# Mutating a minibinder against a bacterial four helix bundle protein

The target is a four helix bundle protein from bacteria.

Target sequence: MVKVGSYEKIKAWQKAHLLALEVYLATRTFPKEEVFGLTSQLRRAAISIPTNIVEGYARQNQKVFGTFLDTAYASLVEVKYLLQFSFEIGYLGKSDFTRLESLADEVGKVLWVYMKEVKSDSRKQKAESP

Starting binder sequence: MDSKVQQKVVKLVGRIFGLMDIAEENGDAELMRMLDGYLYRLLLVKDEASFEKVKADFERDHEEHMRQ

The two are predicted to dock like this:
């Protein structure tokens, strides 16, 4: 179990939390018509990344933790898609899109490494159980 | 930040997600904007005191909305 003080020291969480904040700030200028659409979908997907990391970290079962991280990664994929879409339809400017895409890519790299680590520990735990 | 505080944040986020589903289903844009605002405030929570203030404000505003 990787309980190094708190989840706040987890690089994946740090990057995902920042991404969620930046998405919120960048979507403030989206048209009001998107309140049930793109704005809420993008914000919800972005917030789901750090929240799934926190919830998975709180679990006592590494297999369950891995499942939450899979959900976090799926949410990241959705964020990447919606960022690209928002840029293509003109809701995001080039500067904002480039910054957010770079941050999302960084989250993906750090999250992927963390997922492999957690799943490796889960396999060791399973192999040691009769 | 205390892991316990963030677990409380995650719990309230989950509840807010459920309410967002209801707001969308009912076309309740006012509720949706309120819920979005509280999600942002929850991202800024740093400690137990700030969480409890956000939670209290949320419960008051939600109850008032439901009375309408």
């Amino acid at each position: 179990m990787v309980k190094v003080g708190s989840y706040e020291k987890i690089k994946a969480w740090q990057k995902a939390h920042l991404l969620a904040l930046e998405v919120y700030l960048a979507t403030r200028t989206f048209p009001k018509e998107e309140v049930f659409g793109l704005t809420s979908q993008l914000r919800r997907a972005a917030i789901s990344i750090p929240t799934n990391i926190v919830e998975g970290y709180a679990r006592q079962n590494q297999k369950v933790f891995g499942t939450f991280l899979d959900t976090a990664y799926a949410s990241l994929v959705e964020v990447k898609y919606l960022l690209q879409f928002s840029f293509e339809i003109g809701y995001l400017g080039k500067s904002d899109f480039t910054r957010l895409e770079s941050l999302a890519d960084e989250v993906g790299k750090v999250l992927w490494v963390y997922m492999k680590e957690v799943k490796s520990d889960s396999r060791k735990q399973k192999a040691e159980s009769p | 930040m205390d892991s316990k505080v963030q677990q409380k944040v995650v719990k309230l986020v989950g509840r807010i997600f459920g309410l967002m589903d209801i707001a969308e289903e009912n076309g309740d844009a006012e509720l949706m904007r309120m819920l979005d605002g509280y999600l942002y405030r929850l991202l800024l929570v740093k400690d137990e005191a700030s969480f409890e203030k956000v939670k209290a404000d949320f419960e008051r505003d939600h109850e008032e909305h439901m009375r309408q």

Every structure and every effect on binding described here comes from computation, not from experiment.

## Trial 1: M32I

M32, in the binder's second helix, rests against V35 and F36 in a target loop. Does M32I reduce the binder's predicted affinity?

Result: Yes, it reduces it sharply, so the starting design remains the running best. I32 keeps F36 but loses V35, and added contacts elsewhere with the target's I47 and Y24 do not compensate. Isoleucine is just as hydrophobic, but it is shorter and branches near the backbone, so it probably lacks methionine's flexible reach.

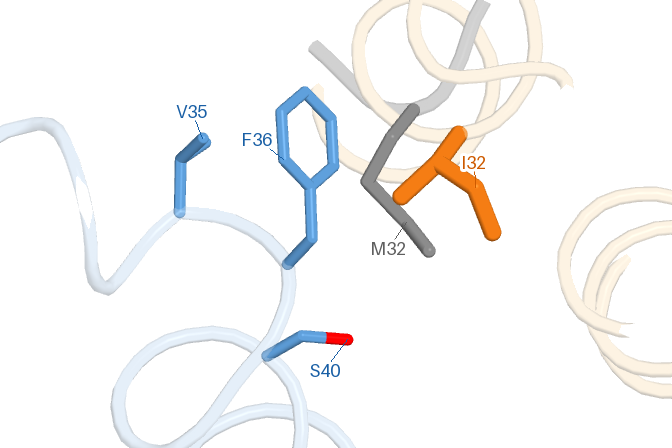
M32I beside the target's V35, F36 and S40, with the old side chain gray, the new one orange and target residues blue. Only one of the repeated predictions is pictured each time, with dashes for its possible hydrogen bonds; a bond that most other predictions lack is treated as absent in the text.

## Trial 2: E24M, A29K and L43Q

The binder's E24 (first helix) and A29 (second helix) both touch the target's F36. Binder L43, farther along the second helix, lies against the target's H17, A20, L21 and I47, and its backbone hydrogen-bonds to H17. Are E24M, A29K and L43Q together bad news for predicted binding?

Result: Yes, modelled binding suffers badly, and the set is dropped. The variant cannot be placed reliably on the target. A polar glutamine in a largely hydrophobic patch is a plausible cause, as is a long lysine where alanine sat, but the three effects cannot be separated.

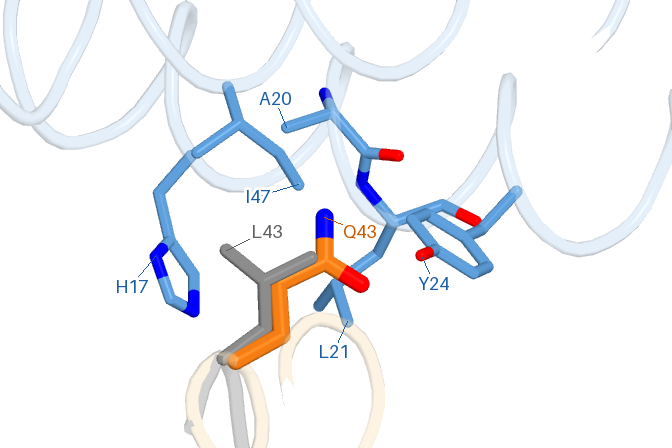
L43Q laid onto the earlier design's pose, with the target's H17, A20, L21, Y24 and I47.

## Trial 3: V10Y and G27F

V10, in the binder's first helix, contacts the target's T51, V54 and E55. G27, in a binder loop, only grazes the target's F36. Does the variant with V10Y and G27F retain less predicted affinity than the running best?

Result: Yes, it retains far less and is set aside. Y10 touches the target's P50, T51 and V54 but loses E55, while F27 still hardly reaches F36. The tyrosine may crowd the two helices, or the loop may miss glycine's flexibility.

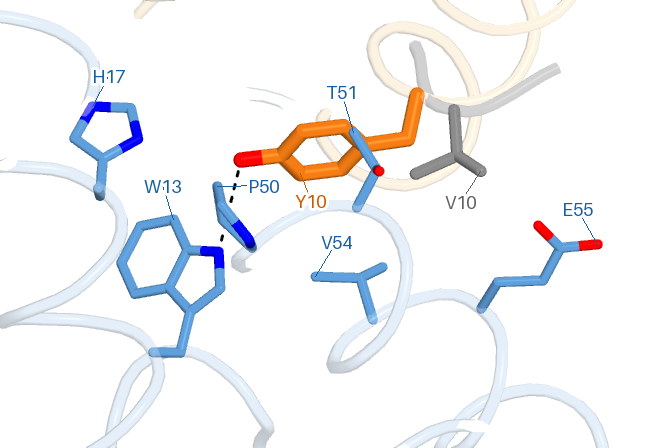
V10Y among the target's W13, H17, P50, T51, V54 and E55.

## Trial 4: S3P

S3, at the start of the binder's first helix, leans on the target's Y7. Can the S3P variant out-bind the running best in the prediction?

Result: No, it roughly ties, and serine stays. P3 makes only faint contact with Y7, while the binder's Q6 picks up the target's V54. Proline is often tolerated in a helix's first turn, and the Y7 contact apparently matters little.

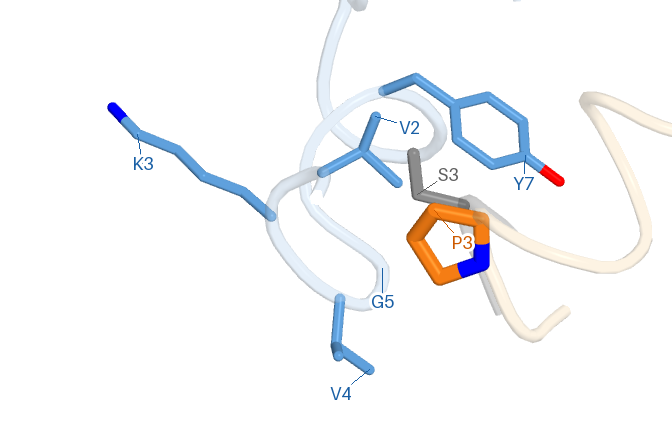
S3P near the target's V2, K3, V4, G5 and Y7.

## Trial 5: V13L, D21W and D28W

In the binder's first helix, V13 touches the target's T51 and D21 forms a salt bridge with the target's R44. Binder loop residue D28 just brushes the target's F36. Is the combination of V13L, D21W and D28W neutral as far as predicted binding goes?

Result: No, it is predicted to be very detrimental and is discarded. No trustworthy arrangement of the complex emerges. Tryptophan cannot replace the charge pairing with R44, which may explain the loss, although added bulk at any of the three sites could contribute.

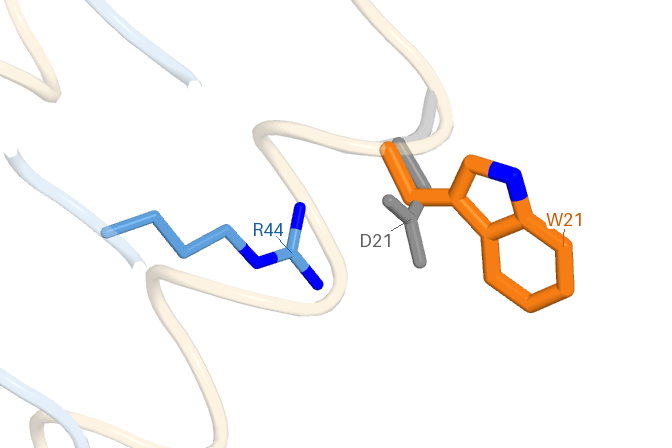
D21W laid onto the earlier design's pose, beside the target's R44.

## Trial 6: M20D

M20, in the binder's first helix, makes only glancing contact with the target's S40 and R44. Does M20D reduce predicted affinity?

Result: Yes, it reduces it, so methionine stays. The binder settles into a different pose, where D20 forms a salt bridge with the target's K119 but also lies near the like-charged D70. Perhaps methionine supports the binder's own packing, or the original site accommodates a charge here poorly. A new salt bridge means little if the rest of the interface moves.

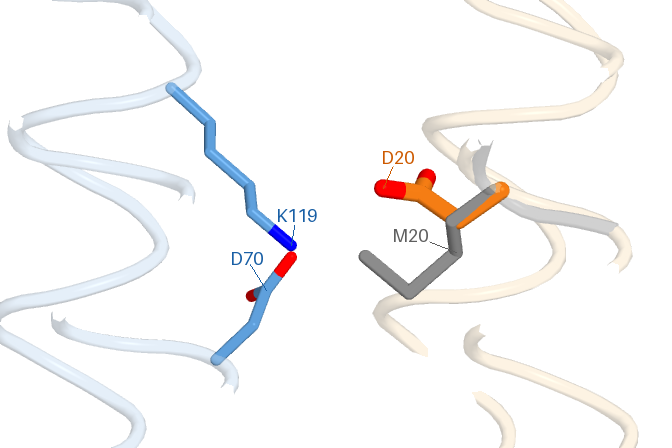
M20D with the target's D70 and K119, the old binder laid onto the new pose.

## Trial 7: V10A

The binder's V10 still sits against the target's T51, V54 and E55. Is V10A bad news for predicted binding?

Result: No, good news: modelled binding rises, and this becomes the running best. A10 keeps only T51, but binder Q6 gains the target's W13 and V54, and binder V13 gains I47. The binder's N-terminal end gives up its contact with the target's Y7 and its hydrogen bond to E8. A small side chain that favors helix probably lets the first helix seat itself better.

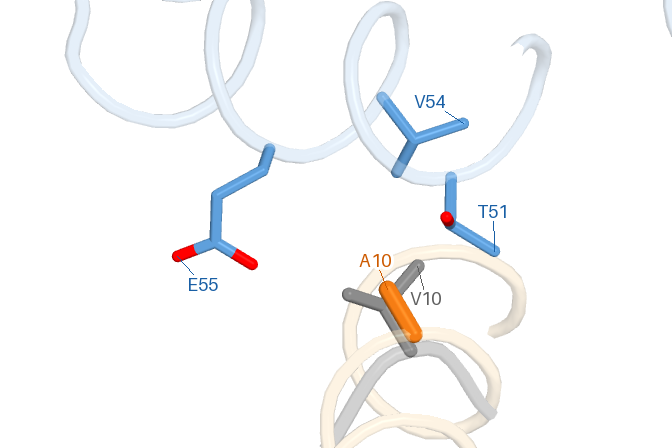
V10A facing the target's T51, V54 and E55.

## Trial 8: D36Q

D36, in the binder's second helix, forms a salt bridge with the target's R43 and hydrogen-bonds through its backbone to the target's Y24. Does the D36Q variant retain less predicted affinity than the running best?

Result: Yes, it retains much less and is not kept. The complex has no dependable modelled pose. Glutamine can still hydrogen-bond but carries no charge, so losing a negative charge near R43 may be the trouble.

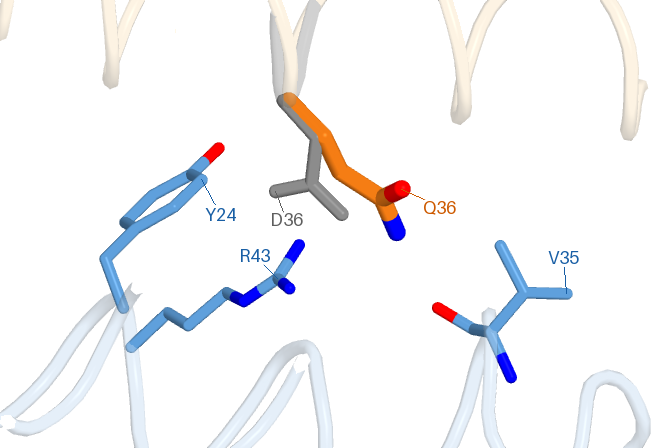
D36Q laid onto the earlier design's pose, with the target's Y24, V35 and R43.

## Trial 9: M32D

The binder's M32 spans the target's V35 and F36. Can the M32D variant out-bind the running best in the prediction?

Result: No, it falls far short, and methionine remains. Where the variant would sit is uncertain. Aspartate is short and charged, a poor match for two hydrophobic side chains. Taken with M32I, this suggests that the site wants both length and nonpolar character.

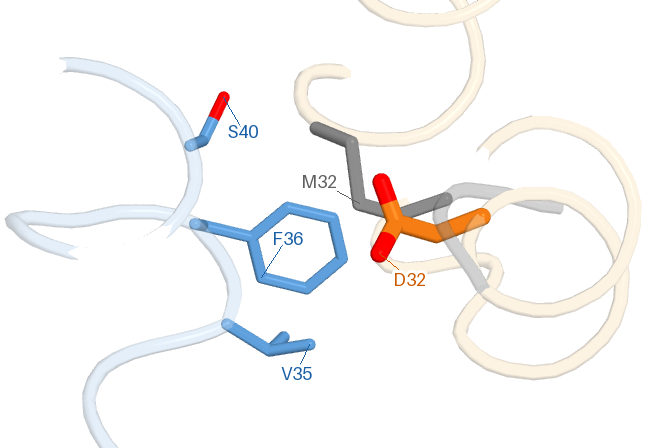
M32D beside the target's V35, F36 and S40.

## Trial 10: D36Q and G37D

The binder's D36 pairs with the target's R43 and makes its backbone hydrogen bond to Y24. Its neighbor G37 only skims that tyrosine. Is D36Q with G37D a neutral change for predicted binding?

Result: No, it is predicted to be beneficial, and both mutations join V10A in the running best. Q36 hydrogen-bonds to the target's R43 and to the backbone of V35, and rests against S40. D37 still scarcely meets Y24.

Since D36Q alone fares so poorly, G37D makes the difference in this background, though its contacts do not explain how. It may steady the helix by replacing glycine, or restore the negative charge lost next door. A mutation's value can depend on its neighbor.

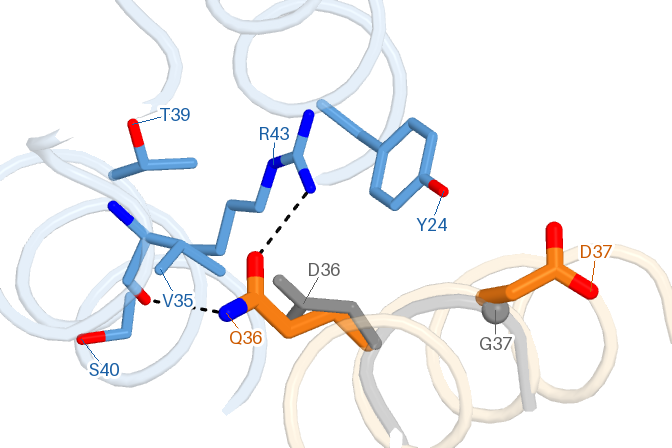
D36Q and G37D with the target's Y24, V35, T39, S40 and R43.

## Trial 11: Q6V and Q36L

Q6, in the binder's first helix, touches the target's W13 and V54. Binder Q36 lies against the target's S40 and hydrogen-bonds to R43 and the V35 backbone. Do Q6V and Q36L reduce predicted affinity?

Result: Yes, they reduce it greatly, and both glutamines stay. V6 keeps V54 but loses W13. L36 touches S40 and R43, but its side chain cannot hydrogen-bond. Binder M20 gains the target's R44, while binder Y40 loses L21. The missing polar bonds are a likely cost, although the shorter residue at position 6 may share the blame.

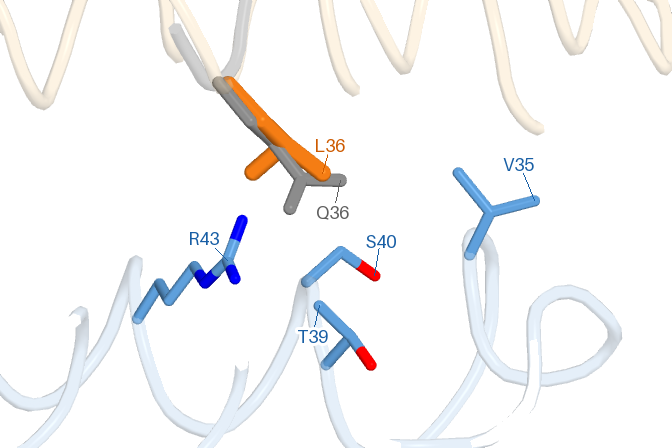
Q36L with the target's V35, T39, S40 and R43.

## Trial 12: F17D, A23V and E24I

In the binder's first helix, F17 lies against the target's R44 and I47, E24 contacts the target's F36, and A23 only approaches that ring. Are F17D, A23V and E24I bad news for predicted binding?

Result: Yes, modelled binding suffers, and none is carried forward. D17 gains a salt bridge and a backbone hydrogen bond with R44 but loses I47. Neither V23 nor I24 makes more than marginal contact with F36, while binder M20 gains R44. The new charge pair probably fails to repay the packing lost at positions 17 and 24.

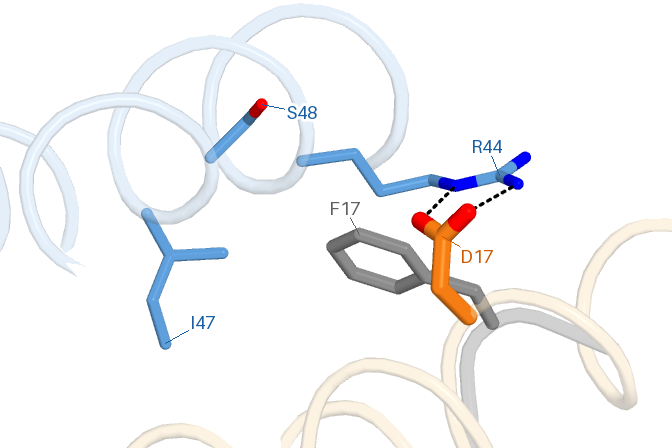
F17D beside the target's R44, I47 and S48.

## Trial 13: S3D, Q7L and V13T

Along the first helix of the running best, S3 now grazes the target's V54 and Y57, Q7 touches V54 and A58, and V13 touches I47 and T51. Does the variant with S3D, Q7L and V13T retain less predicted affinity?

Result: No, it holds more, and all three enter the running best. D3 forms a salt bridge with the target's K9, and L7 covers V54, E55 and A58, while T13 largely withdraws from I47 and T51. Binder Q6 adds a hydrogen bond to K9, binder A10 gains V54, and binder F17 makes a backbone hydrogen bond to R44. An acid beside lysine and a leucine on a mostly nonpolar surface both make chemical sense, but no single mutation can claim the gain.

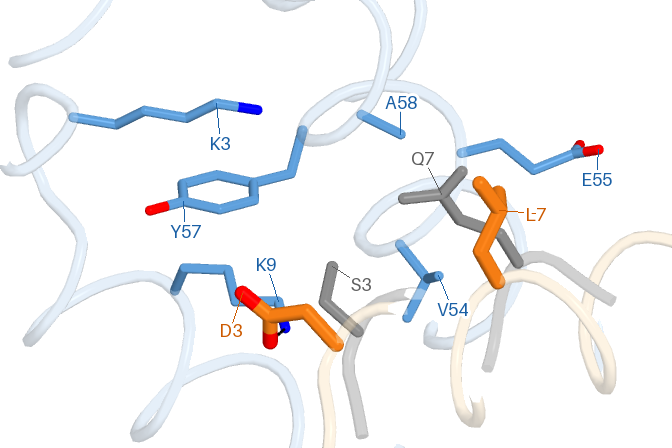
Q7L and S3D with the target's K3, K9, V54, E55, Y57 and A58.

## Trial 14: A10I and M20F

The binder's A10 now nestles against the target's T51, V54 and E55, while binder M20 only brushes S40 and R44. Can the variant with A10I and M20F out-bind the running best in the prediction?

Result: No, it falls far short and is dropped, with no convincing placement on the target. Crowding at position 10 would fit the results with valine and tyrosine there, but the rigid ring at position 20 could also be responsible.

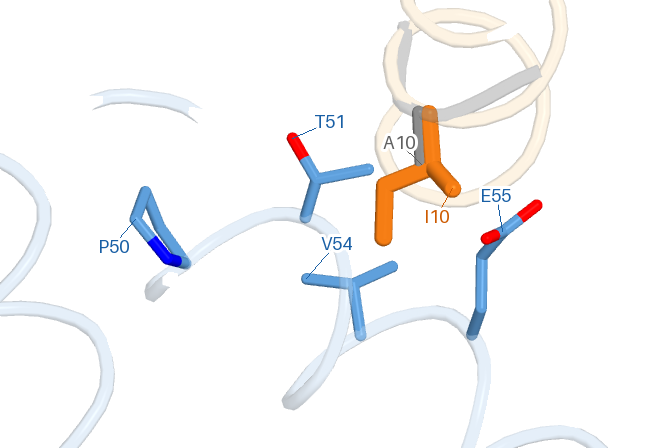
A10I laid onto the earlier design's pose, with the target's P50, T51, V54 and E55.

## Trial 15: G27D

G27, in the loop after the binder's first helix, sits at the fringe of the target's F36. Is G27D a neutral change for predicted binding?

Result: Yes, it is about neutral in the model, and glycine stays. D27 is just as peripheral, and binder A10 loses the target's T51 at no evident cost. The aspartate probably faces mostly solvent, and the loop seems not to require glycine.

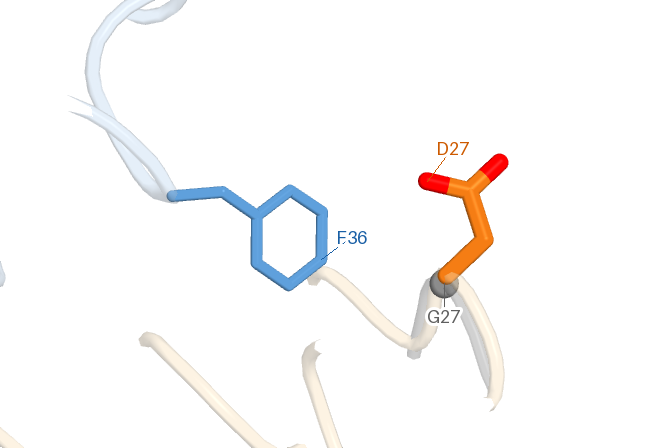
G27D near the target's F36.

## Trial 16: A23I, M32F and Y40W

The binder's A23 lies just at the edge of the target's F36, and binder M32 contacts V35 and F36. Y40, in the binder's second helix, spreads across the target's L21, Y24, L25 and R28. Do A23I, M32F and Y40W reduce predicted affinity?

Result: Yes, they reduce it severely, and the running best stands. The prediction gives no credible pose. All three add bulk, which may overfill surfaces that already fit. M32F is suspect given the other results at that position, but its effect is not isolated.

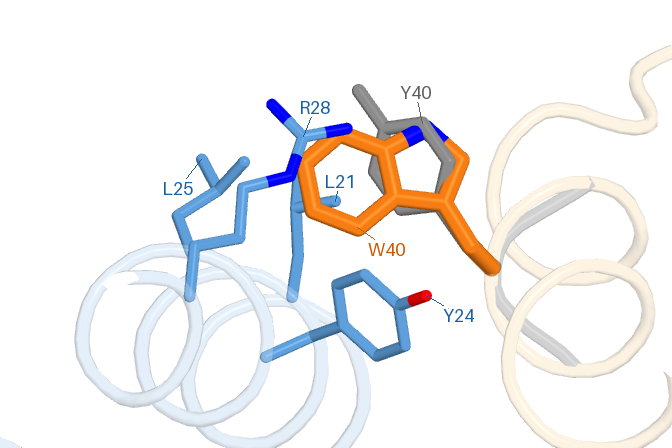
Y40W laid onto the earlier design's pose, with the target's L21, Y24, L25 and R28.

## The overall best design

The best design is the one from trial 13, carrying S3D, Q7L, V10A, V13T, D36Q and G37D. It is predicted to bind far better than the starting design, with a confidently modelled interface.

Final sequence: MDDKVQLKVAKLTGRIFGLMDIAEENGDAELMRMLQDYLYRLLLVKDEASFEKVKADFERDHEEHMRQ

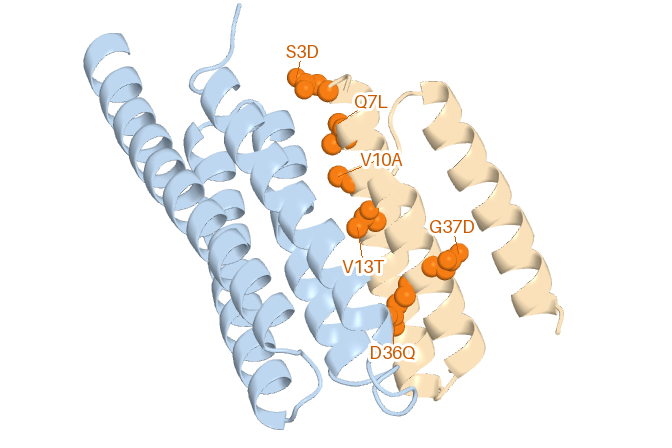
The final complex, with the target pale blue, the binder pale orange and the side chains that differ from the start as orange spheres.

## What this target wants from a binder

On the binder's first helix, the predictions favor a small residue at position 10, facing the target's T51, V54 and E55. Around it, the best design uses an acid at 3 and a glutamine at 6 to engage the target's K9, and a leucine at 7 over V54 and A58. Farther along, it keeps aromatic F17 against the target's R44 and I47, and acidic D21 paired with R44. Support for these surrounding choices comes from combined mutations.

On the second helix, the predictions favor a long, flexible, nonpolar methionine at 32 across the target's V35 and F36, with binder E24 and A29 also touching that ring. Position 36 does best with a polar partner for the target's R43, and glutamine serves there when aspartate follows at 37. Binder L39, Y40 and L43 cover the largely hydrophobic surface around the target's A20, L21, Y24, L25 and I47, though none is tested alone.

The predictions disfavor bulk at binder position 10, short or charged side chains at 32, aspartate at 20, and removing the charge at 36 without a compensating change. Trading established packing for a new salt bridge also fares poorly, as does enlarging several side chains at once.